Engineer: What surface of the target does this nanobody cover?

Analyst: A helical face of an RNA polymerase sigma-70 region 2 domain-containing protein from Sphingobacteriia, with hydrophobic side chains flanked by charged and polar ones. Every structure and effect here comes from comparing computed interfaces, not from measurement.

Engineer: Here is the target sequence: MKEFEKYTDGEVIQKVVKGETKLFEIIIRRYNPFLYKIGRSYNYKHEDTQDLMQDTFIDVFIGLPKFENRSTLKTWIIKIMLNNCYKMQQKWSAKV

And the starting nanobody: QVKLQQSGGGLVQPGGSLRLSCAASESIDGLLVAGWYRQAPGNQRELVATILLEFRITYADSVKGRFTISRDNAKNTVYLQMNNLEPGDTAVYYCNLRLLGRSGESEDYWGQGTQVTVSS

Predicted starting complex, target first:
Amino acid sequence: MKEFEKYTDGEVIQKVVKGETKLFEIIIRRYNPFLYKIGRSYNYKHEDTQDLMQDTFIDVFIGLPKFENRSTLKTWIIKIMLNNCYKMQQKWSAKV
Amino acid sequence: QVKLQQSGGGLVQPGGSLRLSCAASESIDGLLVAGWYRQAPGNQRELVATILLEFRITYADSVKGRFTISRDNAKNTVYLQMNNLEPGDTAVYYCNLRLLGRSGESEDYWGQGTQVTVSS
């Protein structure tokens, strides 16, 4: 259980891309608190924040094989979350 | 075009069990999210259970310990096993699948809904 906390982000990425997809849980646990703070900073409700976090982790998972290490994984995940928050804000402005 | 066909609902007595099925017309090997939602008359749709990325399972507090979400890739089917049913579980149940598409984009699909009625 705590052995998963010993992996670096780079090690987790390598393993997930090679098919050990359950190890992606490590990334989710590491970055949940940061993403939650971002969603709440946009004044989204708890439920909407959790939906945005789920969307963000899906986007990260799909994008991992193409992650180029031009930034830290943390920076990259945060960018995706910010973009998803911005997109939802635009949807609400245009429709509801 | 992935189509979802739901089955397994119906009328059951309190304390009974039902198993809902959500069969996809194509492979679900690229399944990103599987979810079950329910909507009772006059209420908003609520989350019942999800599987995220094949491993992270979440349940609504009201169903924990009674409901189990699962999947069978060989049958392209997602299930909701509902045990010890209560009148408060009466609702239309909807499955939702998010799949990785052939072009690399994710796509959401919804089942048609199935009625579950718990009454004595």

Numbering runs sequentially along each chain, not by an antibody scheme. Each trial alters the reference, meaning the best design so far. What does L to Q at position 53, in the binder's CDR2, do?

Analyst: Predicted affinity falls sharply. L53 rests against the target's F24 and F61, while the Q53 variant has no reliable placement. A polar amide probably suits those aromatic rings poorly.

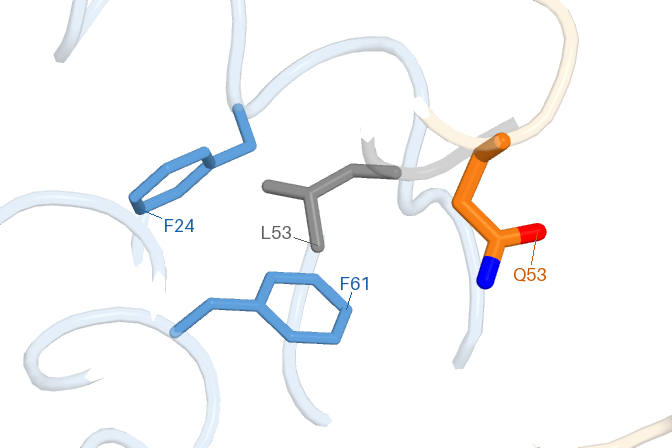
L to Q at position 53, overlaid on the reference pose, with the old side chain gray, the new one orange and target F24 and F61 blue. Dashes in these pictures mark polar contacts in a single prediction; the text counts only contacts that most of the models share.

Engineer: And V to L at position 33, in CDR1?

Analyst: That is a better predicted binder and becomes the reference. Both side chains contact the target's I58, so the longer leucine may simply fit more snugly.

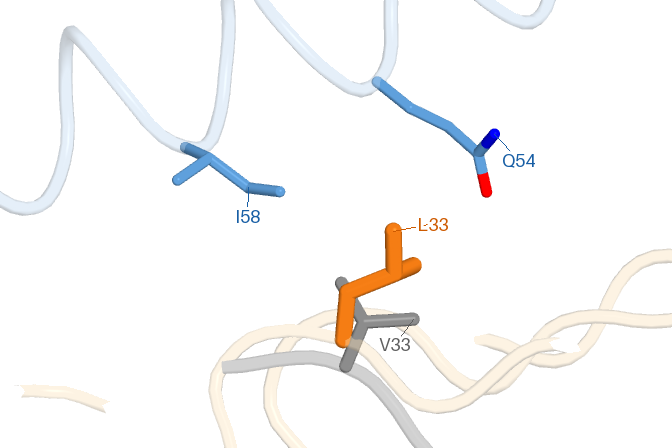
V to L at position 33, with target Q54 and I58.

Engineer: What about L to Y at position 52, in CDR2?

Analyst: It is predicted to diminish binding greatly. Tyrosine keeps leucine's contacts with target Q54 and I58 and also reaches I28. The added contact does not explain the loss, though the ring may be an awkward shape here.

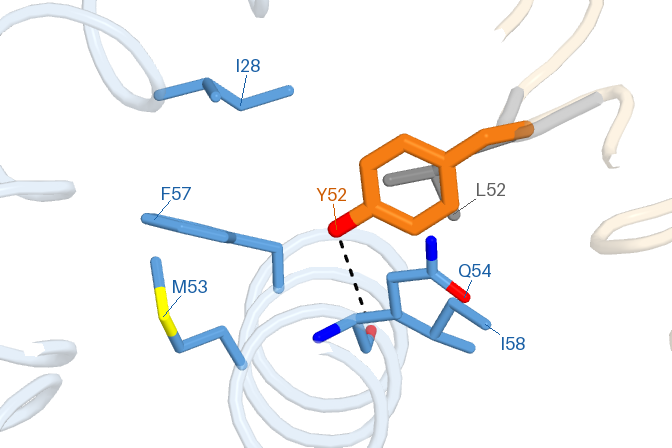
L to Y at position 52, with target I28, Q54, F57 and I58.

Engineer: And L to R at position 52?

Analyst: A far poorer predicted binder. Where leucine lies against target Q54 and I58, arginine leaves the docking uncertain, perhaps because its charge would be partly buried.

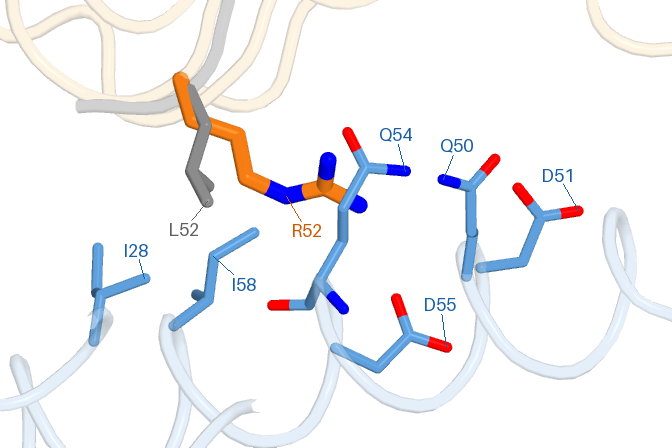
L to R at position 52, overlaid on the reference pose, with target residues including Q54, D55 and I58.

Engineer: What about L to F at position 32, in CDR1, together with L to F at position 53?

Analyst: Predicted affinity drops steeply. In the reference, L32 touches target I58, F61 and I62, and L53 touches F24 and F61. The variant has no trustworthy pose. The rings may crowd this patch, but neither substitution can be blamed individually.

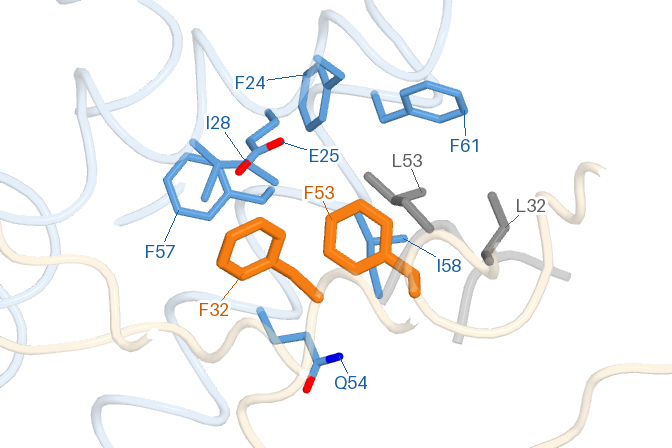
L to F at positions 32 and 53, with target residues including F24, I58 and F61.

Engineer: How does R to G at position 56, in CDR2, fare?

Analyst: It is a poorer predicted binder. R56 forms a salt bridge with target E25 and leans on I28. Glycine has no side chain to replace either interaction, which likely accounts for the decline.

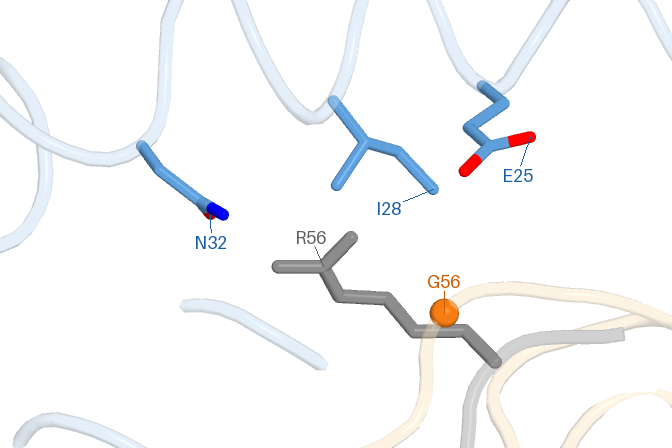
R to G at position 56, with target E25, I28 and N32.

Engineer: And L to R at position 32?

Analyst: Predicted affinity falls a long way. Leucine's packing against target I58, F61 and I62 gives way to an unresolved binding mode. That nonpolar cluster presumably offers little to compensate a charge.

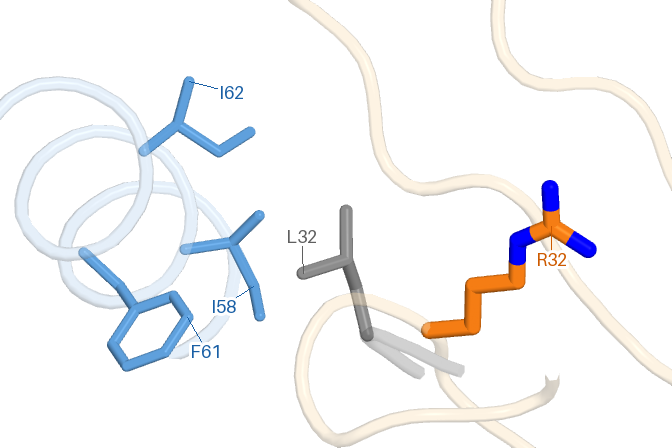
L to R at position 32, with target I58, F61 and I62.

Engineer: What happens with T to L at position 50, in CDR2?

Analyst: It is predicted to diminish binding. Threonine hydrogen-bonds to target Q54, whereas leucine only presses against it. The polar bond seems worth more than the extra hydrophobic surface.

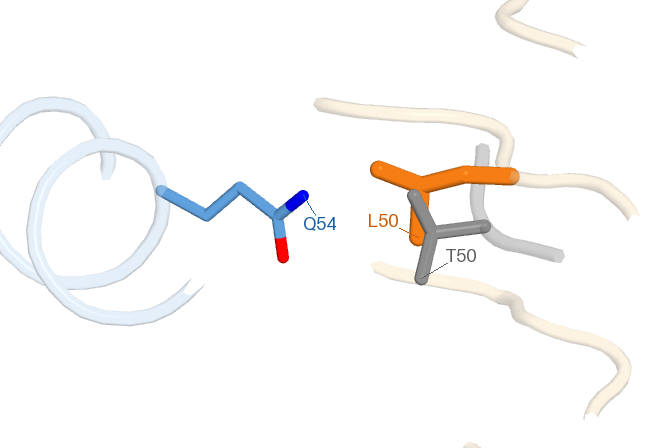
T to L at position 50, with target Q54.

Engineer: And L to Y at position 53?

Analyst: A much poorer predicted binder. Leucine's fit against target F24 and F61 is replaced by no dependable pose. Taken with the glutamine result, this suggests the site prefers a moderately sized, wholly nonpolar side chain.

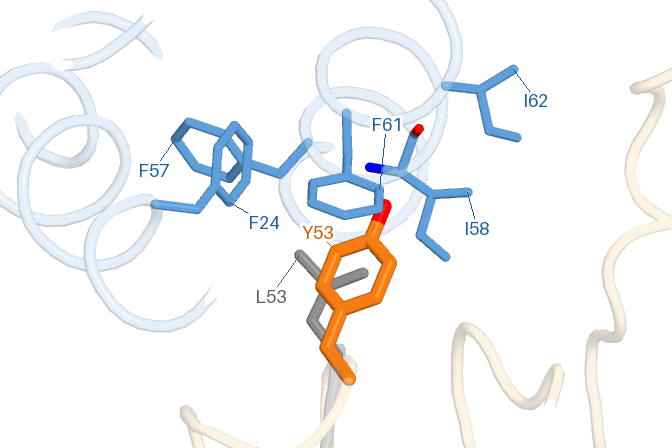
L to Y at position 53, with target residues including F24, F57 and F61.

Engineer: What about G to N at position 104, in CDR3?

Analyst: Predicted affinity is essentially unchanged, so the reference stays. Both residues merely graze target I62, probably leaving little to gain or lose.

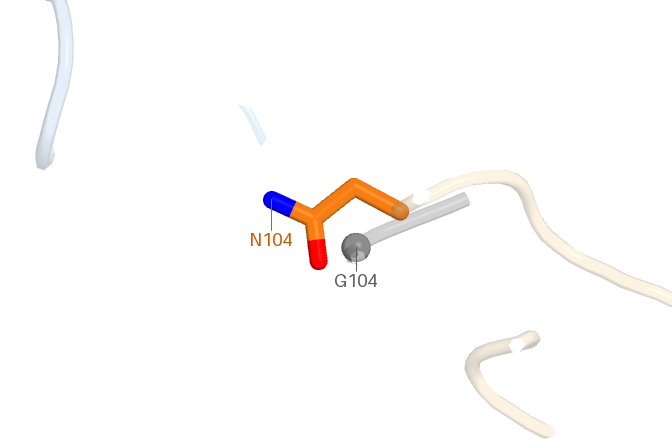
G to N at position 104, with no target residue close enough to draw.

Engineer: And L to M at position 100, also in CDR3?

Analyst: Predicted binding holds about level, and L100 stays. Methionine lies against target I62 as leucine does, so these similarly sized hydrophobic residues appear interchangeable.

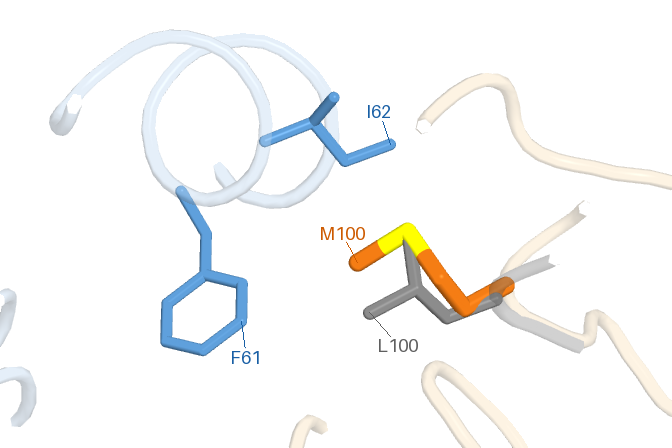
L to M at position 100, with target F61 and I62.

Engineer: How about R to D at position 98, in CDR3?

Analyst: That is predicted to diminish binding severely. R98 makes a salt bridge with target D55 and rests on I58, while the aspartate variant cannot be placed with confidence. Reversing the charge plausibly turns attraction to D55 into repulsion.

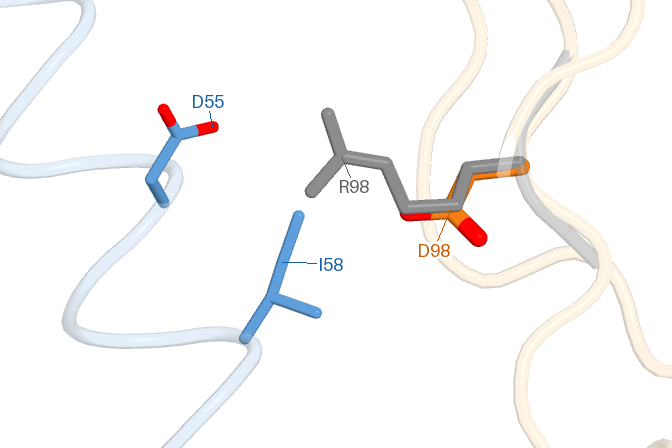
R to D at position 98, overlaid on the reference pose, with target D55 and I58.

Engineer: And S to I at position 106, in CDR3?

Analyst: Predicted affinity falls. Serine only brushes target I62, whereas isoleucine packs against both I58 and I62. The binder's R98 also loses its contact with I58, so the bulkier residue may be disturbing its neighbors.

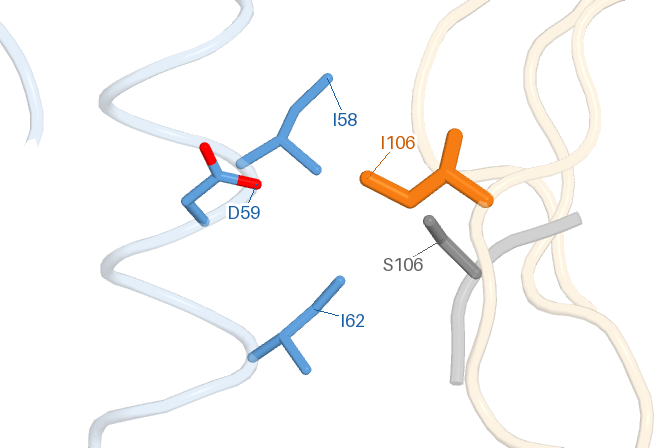
S to I at position 106, with target I58, D59 and I62.

Engineer: What about R to W at position 56 together with L to K at position 100?

Analyst: The pair is predicted to boost binding, and both substitutions enter the reference. W56 gives up arginine's salt bridge but spreads across target E25, I28 and R29. K100 loses leucine's contact with I62 and finds no lasting partner. The broad ring could be responsible, but neither substitution is tested alone.

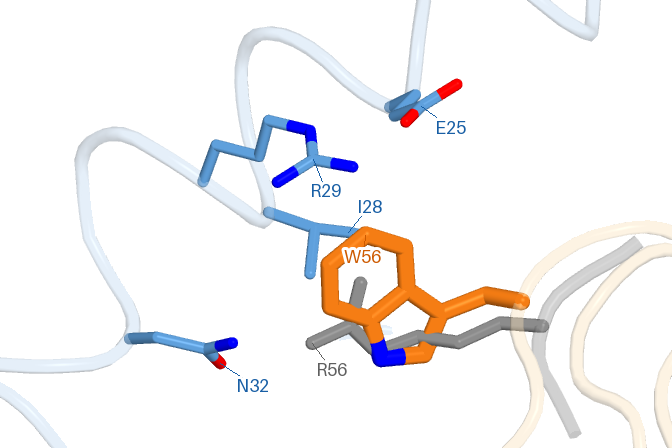
R to W at position 56, with target E25, I28, R29 and N32.

Engineer: And S to V at position 106?

Analyst: This is a better predicted binder and is carried forward. Serine skims target I62, and valine lightly touches I58 as well. R98 loses its I58 contact just as with isoleucine, so that loss cannot by itself explain the earlier decline. Valine's smaller size may fit better, although the reference has also changed between these trials.

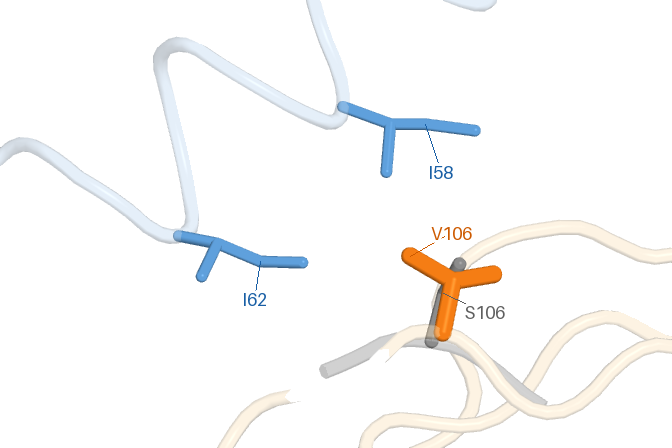
S to V at position 106, with target I58 and I62.

Engineer: What does L to Y at position 99, in CDR3, do?

Analyst: Predicted affinity rises, making this the reference. Neither residue engages the target consistently, and the binder's L33 stops packing on target I58. The contacts do not explain the gain, though an effect on loop shape is possible.

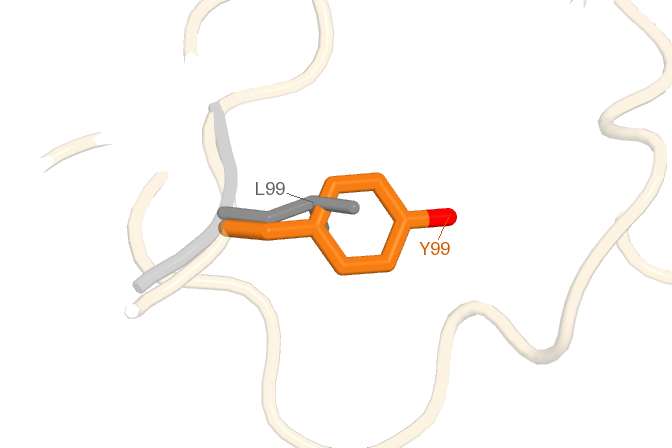
L to Y at position 99, with no target residue close enough to draw.

Engineer: And L to G at position 52?

Analyst: Predicted affinity falls heavily. Leucine's contact with target I58 disappears, and the binder's W56 loses E25 and R29. L52 may therefore help position the rest of CDR2, with glycine, tyrosine and arginine all poor stand-ins.

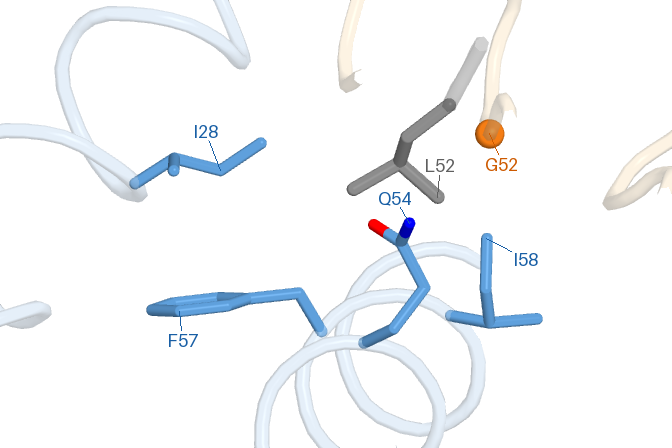
L to G at position 52, with target I28, Q54, F57 and I58.

Engineer: Which design comes out best overall?

Analyst: The one carrying L33, W56, Y99, K100 and V106. It is a far better predicted binder than the start, and its interface is modelled with confidence.

Its sequence is: QVKLQQSGGGLVQPGGSLRLSCAASESIDGLLLAGWYRQAPGNQRELVATILLEFWITYADSVKGRFTISRDNAKNTVYLQMNNLEPGDTAVYYCNLRYKGRSGEVEDYWGQGTQVTVSS

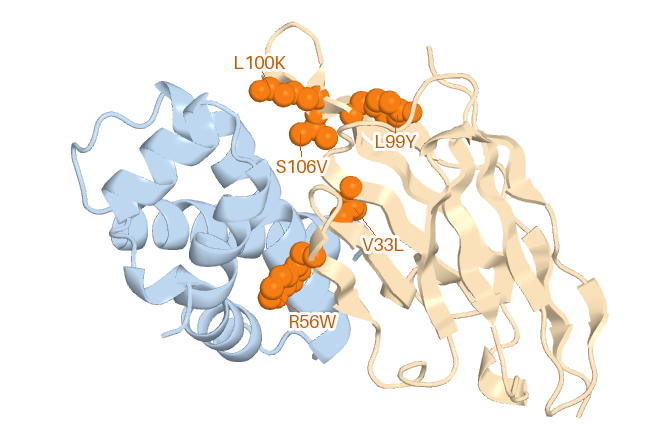
The final complex, with the target pale blue, the binder pale orange and side chains that differ from the start as orange spheres.

Engineer: So what does this target want from a binder?

Analyst: The predictions favor leucines at binder positions 32, 52 and 53, covering the hydrophobic patch of target F24, I58, F61 and I62. Beside them, binder F55 spans target T21, K22, F24, E25 and I28, though it is never varied. Position 56 seems to need a substantial side chain reaching target E25 and I28, with tryptophan present in the best design.

On the polar side, they favor a positive charge at binder position 98 for target D55 and a hydrogen-bonding threonine at 50 for target Q54. The framework's Y37 and L47, also untested, meet target D51, with Y37 forming a hydrogen bond. Peripheral positions 100 and 104 look more tolerant, and valine suits 106.

The predictions argue against charged, polar or aromatic replacements for the central leucines, glycine at 52 or 56, and a negative charge at 98. Extra contact alone does not assure a better predicted binder, as Y52 and I106 show.